# Side-chain changes in a nanobody directed at a plasmid stabilization protein

The target is a plasmid stabilization system protein from Yersiniaceae.

Target sequence: MSRYKIAREAQDDLFDIQRYSQAHWGKAQSDKYLSELSDLFSLLATHPDMGRPVSFHKDLFRFPHQHHVAYFLTTPAGLIFIAIMHKSRSPADTLSMRLHEPEASYQVMLQD

Starting nanobody (VHH) binder, numbered sequentially along the chain: QVQLVESGGGSVQAGGSLRLSCAASGTIFIGITIGWFRQAPGKEREGVAALTGKDGSTYYADSVKGRFTVSLDNAKNTVYLQMNSLKPEDTALYYCAAAFQWDIFPLSASEYDYWGQGTQVTVSA

The predicted pose of the binder on its target:
């Protein structure tokens, strides 16, 4: 499958990125950056082997884009993006929490 | 968190026009699909029109093709549904909905994550 879903917490990350980038760089640059992230999600859904493994979870991968790193799970139904984090942040605590909590979010997202 | 507010509903005679608006507060239009759905009393909710924010692609139910037009105003974060040549069978509660991906079945309600409260459209003979 070349489909993807964005987990609830990753949707919140994208809203935060939009607010920050819009406030600091203006709407045009914010839209361009978010469009680039959207293109990346589609590309990764088609070519998940571009992602690099994250060692504590066999199905978890990451891929950087400019200021952020996208974290995604591979599933038989496609990709699930669970975090979009600034590249300066340490991901371990956030990813551990989201992998523990996302089961309810995955069930909602995977009903399709 | 996405909030969707529909407006522009009302009563009109057959052959008339209405323009619905869907204002999206705090939403990211890039990477989002916005869909318009309607539900008449005693009937299932049905997809009417949809627009992807990424490239502006549009989709229409056969029953409204040529009469309805969906469009986006990026400056206002607002999606419009222009409804022309209205018929009594277009009478329904119209909903705006959003999905956080572009690769969906755009007229299928199950693909959508966020829903507005709806705006009533009534078309009299």
């Amino acid at each position: 499958m070349s489909r993807y879903k964005i987990a609830r917490e990753a949707q919140d990350d994208l809203f935060d990125i939009q607010r920050y980038s819009q406030a600091h760089w203006g709407k045009a640059q914010s839209d361009k950056y978010l469009s680039e992230l959207s293109d990346l999600f589609s590309l990764l859904a088609t070519h998940p082997d571009m992602g690099r493994p994250v060692s504590f979870h066999k199905d978890l991968f990451r891929f950087p884009h400019q200021h952020h790193v996208a974290y995604f799970l591979t599933t038989p139904a496609g990709l699930i993006f669970i975090a979009i984090m600034h590249k300066s942040r340490s991901p371990a605590d956030t990813l551990s929490m989201r992998l523990h909590e996302p089961e309810a979010s995955y069930q909602v997202m995977l009903q399709d | 968190q996405v909030q969707l507010v529909e407006s522009g509903g009302g009563s009109v005679q057959a052959g008339g026009s209405l323009r619905l608006s869907c204002a999206a507060s705090g939403t990211i239009f890039i990477g989002i699909t916005i869909g318009w759905f309607r539900q008449a009393p005693g009937k299932e909710r049905e997809g009417v029109a949809a627009l992807t924010g990424k490239d502006g692609s549009t989709y229409y139910a056969d029953s409204v093709k040529g009469r309805f037009t969906v469009s986006l105003d990026n400056a206002k974060n607002t999606v419009y549904l222009q409804m022309n040549s209205l018929k009594p069978e277009d009478t329904a509660l119209y909903y705006c909905a959003a999905a956080f991906q572009w690769d969906i079945f755009p007229l299928s309600a199950s693909e959508y994550d966020y829903w507005g409260q709806g705006t009533q459209v009534t078309v009299s003979a």

All structures and binding effects described here are computed predictions, and none has been measured.

## 1. Phe100Lys/Ile104Leu

Predicted affinity after Phe100Lys/Ile104Leu is reduced. The changes replace an aromatic ring with a charged chain and reshape an aliphatic residue, both in the binder's CDR3. Neither this variant nor the starting design adopts a reliable pose, so contacts cannot explain the loss. The starting design remains the running best.

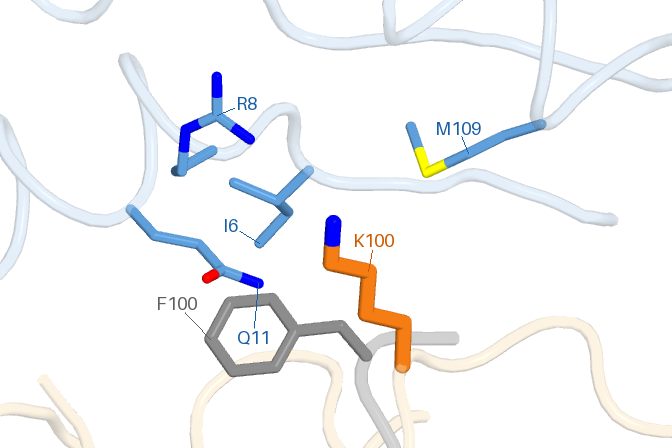
Phe100Lys near target Ile6, Arg8, Gln11 and Met109, with the old binder laid onto the new pose, the old side chain gray, the new one orange and target residues blue. Only one of the repeated predictions is pictured each time, with dashes for its possible hydrogen bonds; the description keeps to bonds found in a majority of the models.

## 2. Gln101Tyr

The Gln101Tyr mutant looks like a step backward in predicted binding. A bulky ring replaces a flexible amide in CDR3, but the binder's placement is still too uncertain to identify a cause. Gln101 stays.

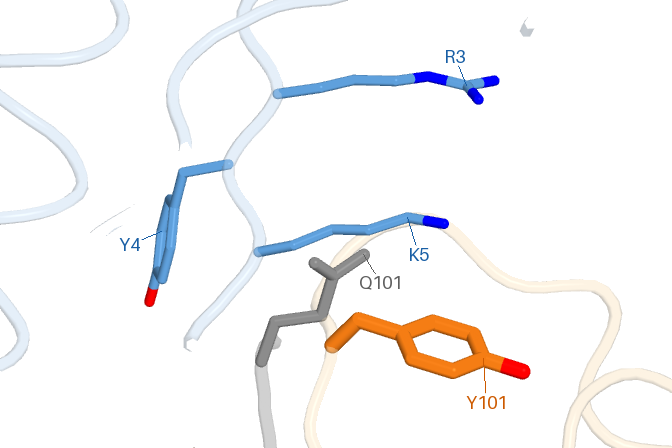
Gln101Tyr with target Arg3, Tyr4 and Lys5.

## 3. Gln101Ser

Gln101Ser has an essentially neutral influence on predicted binding. The small hydroxyl side chain is better tolerated than tyrosine, although again no dependable pose shows why. The change is not kept.

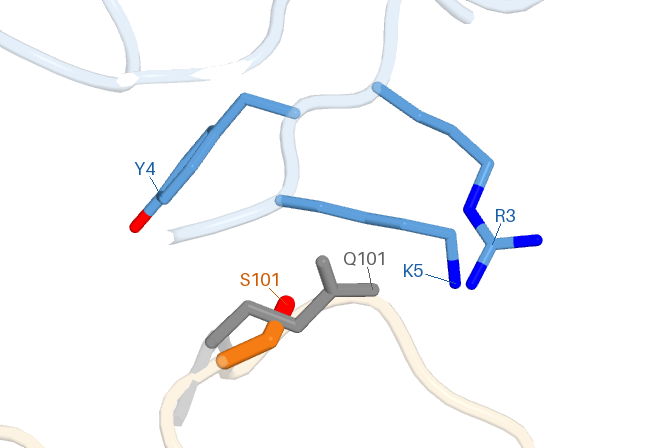
Gln101Ser beside target Arg3, Tyr4 and Lys5.

## 4. Gly31Met

Introducing Gly31Met raises the binder's predicted affinity greatly, and a well-defined pose emerges. Glycine offers no side chain at this CDR1 position, whereas methionine lies against target Leu14, Leu34, Leu37, Ser38 and Phe41. These helical residues form a largely hydrophobic patch, and a long, flexible, nonpolar chain plausibly anchors the binder by fitting among them. This variant becomes the running best.

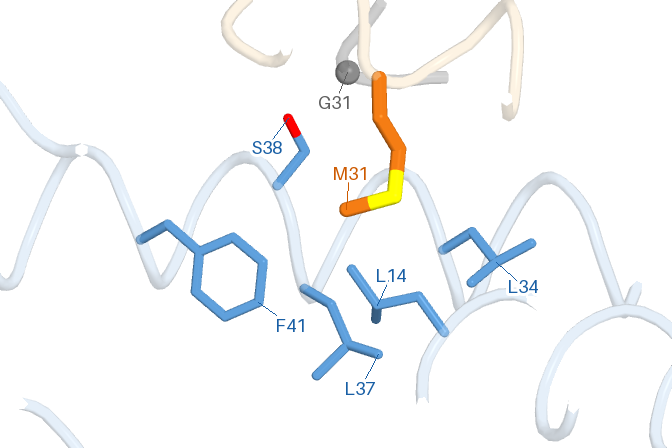
Gly31Met with target Leu14, Leu34, Leu37, Ser38 and Phe41.

## 5. Met31Gln/Asp113Gly

With Met31Gln/Asp113Gly, predicted affinity is sharply down. Gln31 leaves the hydrophobic patch and rests against target Ser35. In CDR3, Asp113 had formed a salt bridge with target Lys5, while Gly113 instead hydrogen-bonds through its backbone to target Arg8.

The pose also shifts. Binder Val2, Phe100 and Gln101 gain contacts with target Phe15, Leu14 and Lys5, respectively, while binder Ile28, Ile30 and Lys54 lose theirs with Leu14, Leu34 and Ser35. Both a polar amide at the nonpolar anchor and the missing charge could contribute. Neither change is retained.

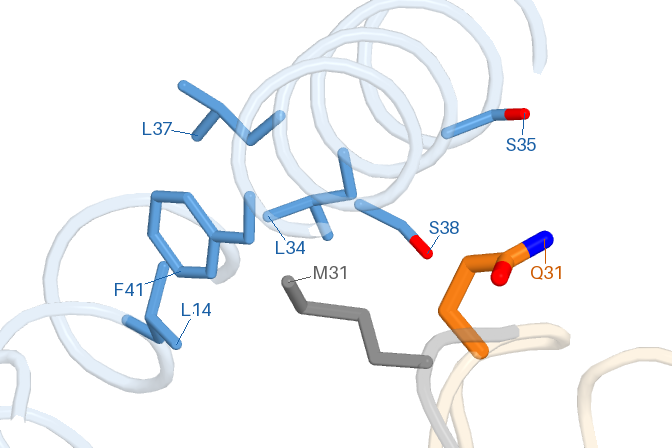
Met31Gln with target Leu14, Leu34, Ser35, Leu37, Ser38 and Phe41.

## 6. Ile30Leu/Phe105Tyr

For binding to the target, Ile30Leu/Phe105Tyr is predicted to be detrimental. In CDR1, Leu30 keeps isoleucine's contacts with target Asp31 and Leu34 and adds Ser35. In CDR3, Tyr105 touches target Met1 just as phenylalanine does. These contacts do not explain the decline, and the running best is unchanged.

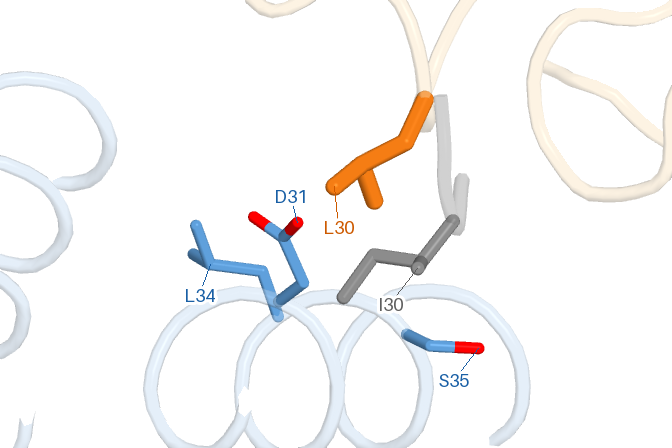
Ile30Leu with target Asp31, Leu34 and Ser35.

## 7. Gln101Asn

Computed affinity after Gln101Asn is improved. Glutamine simply leans against Tyr4, in a strand of the target. Asparagine keeps that contact and adds hydrogen bonds to Tyr4, including to its backbone. Being shorter by a methylene, it probably places its amide where the strand's polar groups can pair with it. Asn101 joins Met31 in the running best.

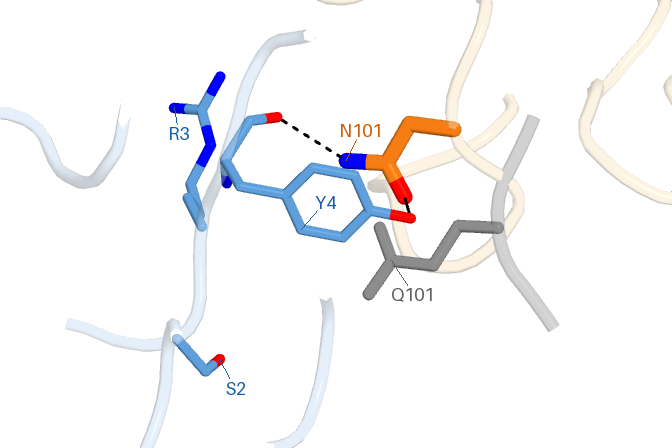
Gln101Asn with target Ser2, Arg3 and Tyr4.

## 8. Ile32Leu/Asp103Asn

The Ile32Leu/Asp103Asn mutant looks like a setback for modelled binding. Neither residue at CDR1 position 32 contacts the target consistently, and CDR3 position 103 only grazes target Ser2 and Ser42 in either form. Elsewhere, binder Phe100 gains target Phe15, but binder Lys54 and Trp102 lose hydrogen bonds to the backbone of target Ser35 and Ser38, respectively. The effect may therefore be indirect. The pair is dropped.

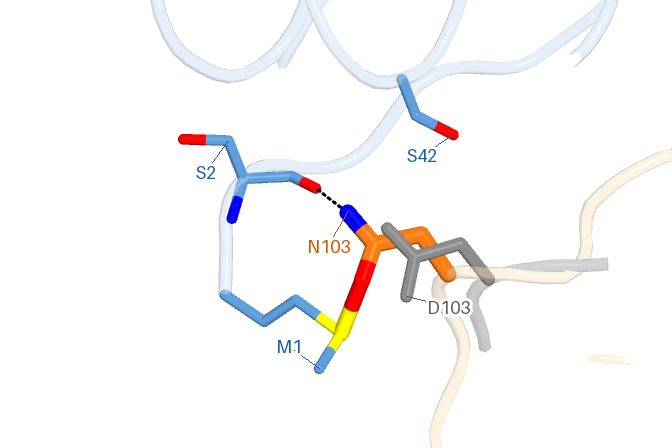
Asp103Asn with target Met1, Ser2 and Ser42.

## 9. Asp103Asn

On its own, Asp103Asn has a neutral influence on predicted binding. The amide forms a hydrogen bond with target Ser42, which aspartate only brushes, but to no evident benefit. This implicates Ile32Leu, alone or in combination, in the preceding loss, perhaps because isoleucine supports the loop next to Met31. Asp103 stays.

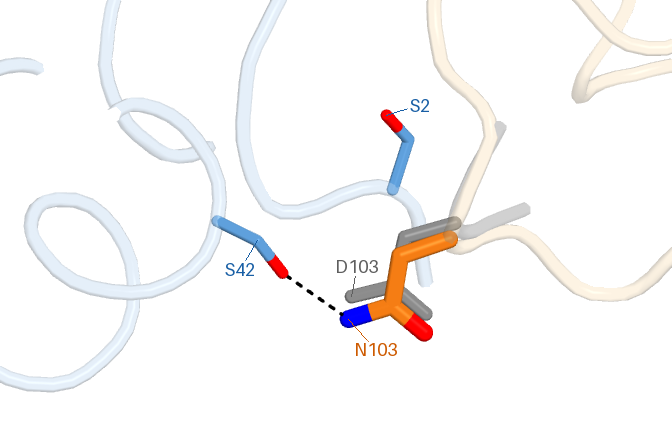
Asp103Asn beside target Ser2 and Ser42.

## 10. Phe100Tyr

Introducing Phe100Tyr leaves predicted affinity about where it was. Both rings lie against target Ile6 and Gln11, although binder Met31 loses touch with target Leu34 in the variant. The site appears to accommodate the extra hydroxyl without rewarding it, and Phe100 is kept.

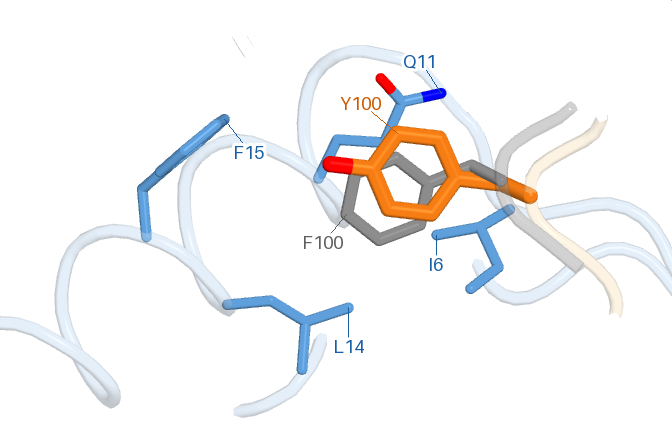
Phe100Tyr with target Ile6, Gln11, Leu14 and Phe15.

## 11. Phe105Ile

With Phe105Ile, predicted affinity is essentially flat. Phe105 has no persistent target contact in the running best, while isoleucine reaches target Met1. That residue lies in a loop at the end of the chain and may be too mobile to offer much. The change is not carried forward.

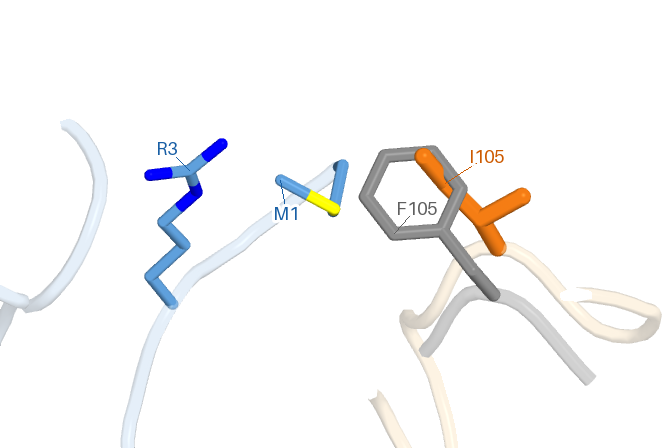
Phe105Ile with target Met1 and Arg3.

## 12. Glu111Tyr/Asp113Ile

For binding, Glu111Tyr/Asp113Ile is predicted to be strongly detrimental. In CDR3, Glu111 sits at the fringe of target Arg3 and Lys5, and Asp113 forms the salt bridge with Lys5. Tyr111 finds no lasting contact, and Ile113 only skims Lys5. Removing both acids beside this basic stretch probably costs electrostatic attraction, though their separate contributions are unknown. The running best keeps both.

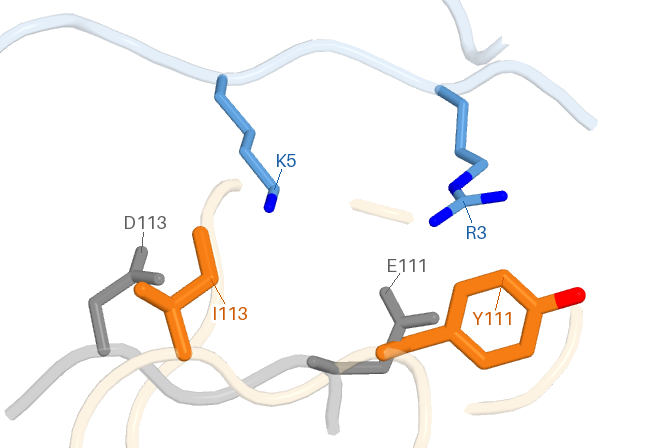
Glu111Tyr/Asp113Ile with target Arg3 and Lys5.

## 13. Asn101His

Predicted affinity after Asn101His is reduced. Histidine still rests against target Tyr4, but exchanges asparagine's hydrogen bonds with that residue for a bond to target Ser2. Binder Phe100 also gains contact with target Phe15. The ring seems unable to reproduce the compact amide's pairing with the strand, and Asn101 is retained.

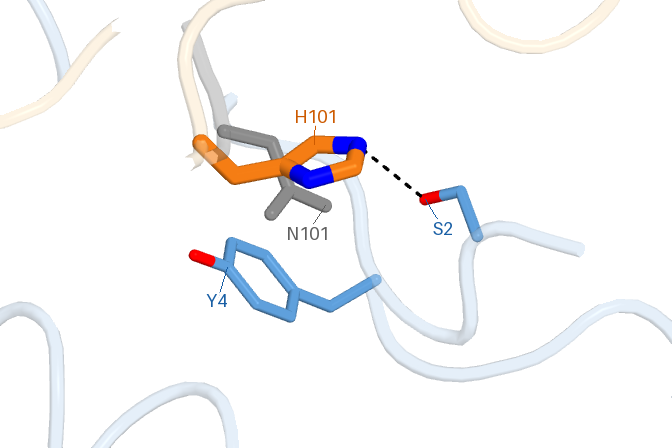
Asn101His with target Ser2 and Tyr4.

## 14. Lys54Ser

The Lys54Ser mutant looks like a large step backward in predicted binding. Lys54, in CDR2, forms a salt bridge with target Asp39 and hydrogen bonds with target Ser35, including its backbone. Serine, short and uncharged, makes no sustained contact. Binder Ile30 also loses touch with Ser35, and binder Trp102 loses its hydrogen bond to the backbone of target Ser38. Lysine's reach and charge probably help hold the binder along this helix, and it stays.

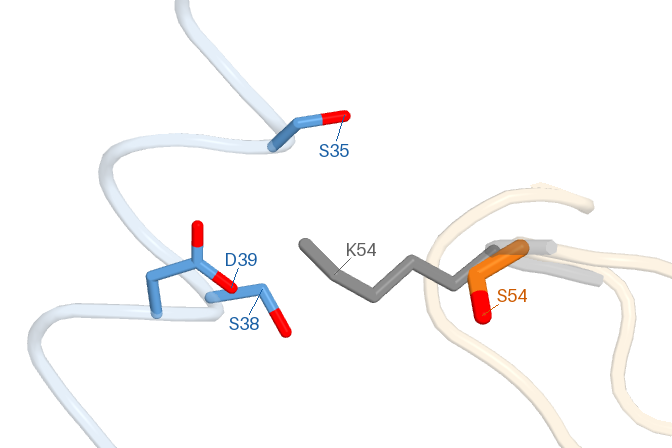
Lys54Ser with target Ser35, Ser38 and Asp39.

## 15. Phe100Leu

Phe100Leu strongly disfavors binding in the prediction. Leucine keeps contact with target Gln11 but loses Ile6, and binder Lys54 no longer bonds to the backbone of target Ser35. Since tyrosine is tolerated here, the site seems to need the breadth of an aromatic ring to span the target's strand and helix. The change is discarded.

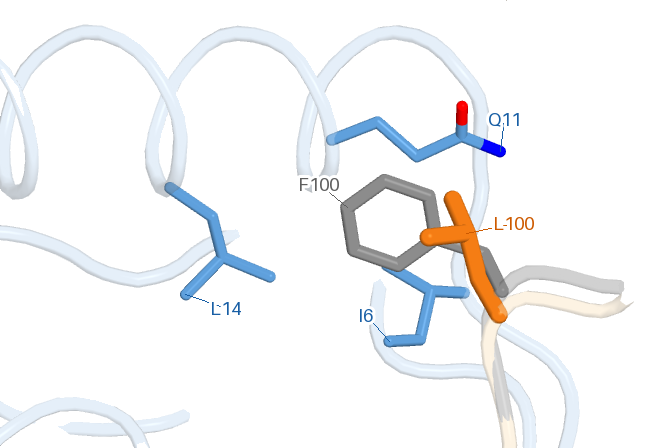
Phe100Leu with target Ile6, Gln11 and Leu14.

## 16. Ile28Val/Trp102Val

Introducing Ile28Val/Trp102Val raises predicted affinity. In CDR1, Val28 keeps isoleucine's contacts with target Leu14, Phe15 and Gln18 and adds Leu34. In CDR3, Trp102 had lain against target Ser38 and Ser42 and hydrogen-bonded to the Ser38 backbone, whereas Val102 only grazes target Tyr4 and Ser38.

Binder Met31 picks up target Leu37, and binder Phe100 picks up Leu14. Binder Ile30 and Lys54 lose their interactions with target Ser35, but the salt bridge to Asp39 survives. The smaller side chains may let the binder settle more closely onto the hydrophobic patch, though neither change can be credited separately. Both enter the running best.

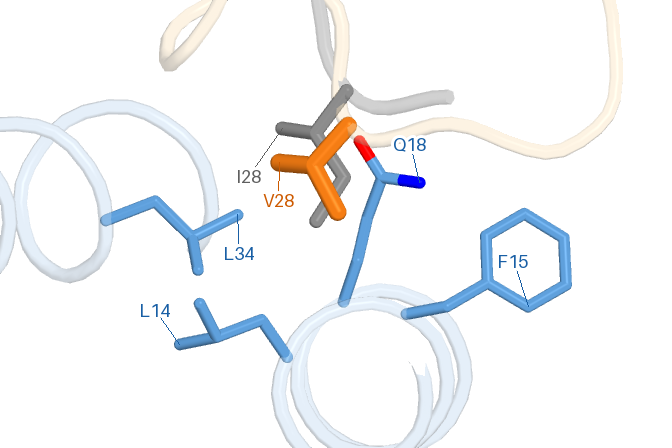
Ile28Val with target Leu14, Phe15, Gln18 and Leu34.

## 17. Met31Leu/Asn101Pro

With Met31Leu/Asn101Pro, computed affinity is steeply down. Leu31 retains target Leu14 and Ser38 but loses Leu34, Leu37 and Phe41. Pro101 still touches target Tyr4 but lacks the hydrogen bonds that asparagine now makes with Ser2 and Tyr4. Binder Phe100 and Phe105 also lose target Leu14 and Met1, respectively. Leucine's shorter, branched shape and proline's lack of a hydrogen-bond donor could each be responsible. Neither is kept.

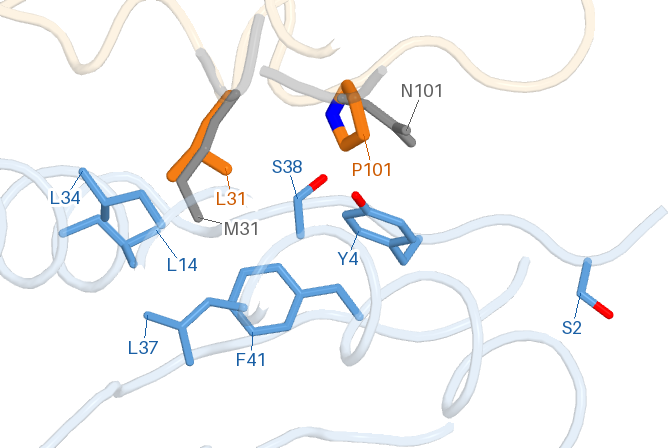
Met31Leu/Asn101Pro with target Ser2, Tyr4, Leu14, Leu34, Leu37, Ser38 and Phe41.

## 18. Phe29Tyr/Ile104Met

For binding, Phe29Tyr/Ile104Met is predicted to be highly detrimental. Either ring at CDR1 position 29 only brushes target Gln18, and CDR3 position 104 trades a marginal contact with target Ser2 for equally faint ones with Met1 and Arg3. These local differences do not explain so large a loss. However, binder Ile30 loses target Asp31, Phe100 loses Leu14, and Asn101 loses a hydrogen bond to Tyr4, which suggests that the loops are disturbed. The running best stands.

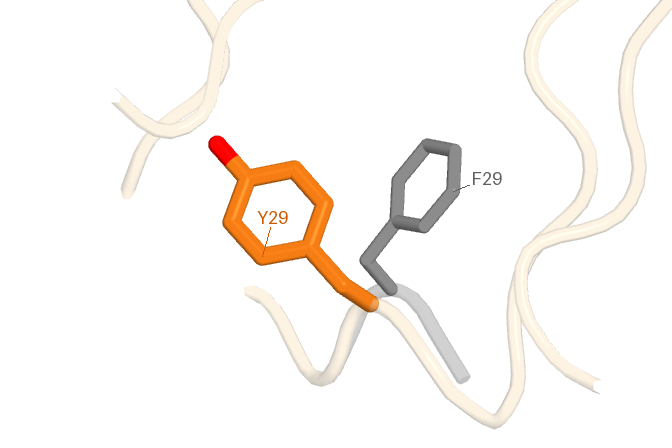
Close-up of Phe29Tyr, with no target residue near enough to be drawn.

## The final design and the target's preferences

The best design overall comes from trial 16 and carries Ile28Val, Gly31Met, Gln101Asn and Trp102Val. It is predicted to bind far better than the starting design, with a confidently modelled interface.

Final sequence: QVQLVESGGGSVQAGGSLRLSCAASGTVFIMITIGWFRQAPGKEREGVAALTGKDGSTYYADSVKGRFTVSLDNAKNTVYLQMNSLKPEDTALYYCAAAFNVDIFPLSASEYDYWGQGTQVTVSA

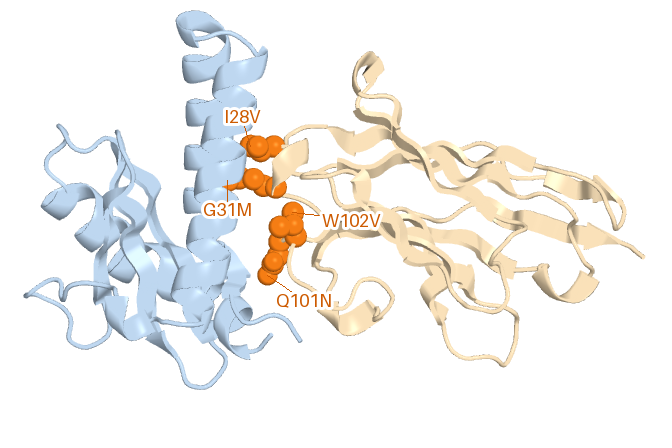
The final complex, with the target pale blue, the binder pale orange and side chains that differ from the start as orange spheres.

Above all, the predictions favor a long, flexible, nonpolar side chain at binder position 31, where methionine meets target Leu14, Leu34, Leu37, Ser38 and Phe41. Binder Val28 and Ile30 extend this hydrophobic contact. Position 100 is best served by an aromatic ring, with phenylalanine lying against target Ile6, Gln11 and Leu14. Position 102 can be small, at least alongside Val28.

Around this core, the predictions favor a short amide at binder position 101 to pair with target Ser2 and Tyr4, a long basic residue at 54 for target Asp39, and probably an acid at 113 for target Lys5. Binder Gln1 and Tyr114 also engage target Arg8 and Gln11, respectively, but their importance is untested. Added contacts from binder positions 103 and 105 bring no predicted gain.

The clearest changes to avoid are serine at 54, leucine at 100 and histidine at 101. Paired changes also argue, less directly, against replacing Met31 or removing the acids at 111 and 113. Even conservative changes at 29, 32 and 104 call for caution, since variants carrying them lose predicted affinity although these residues hardly meet the target.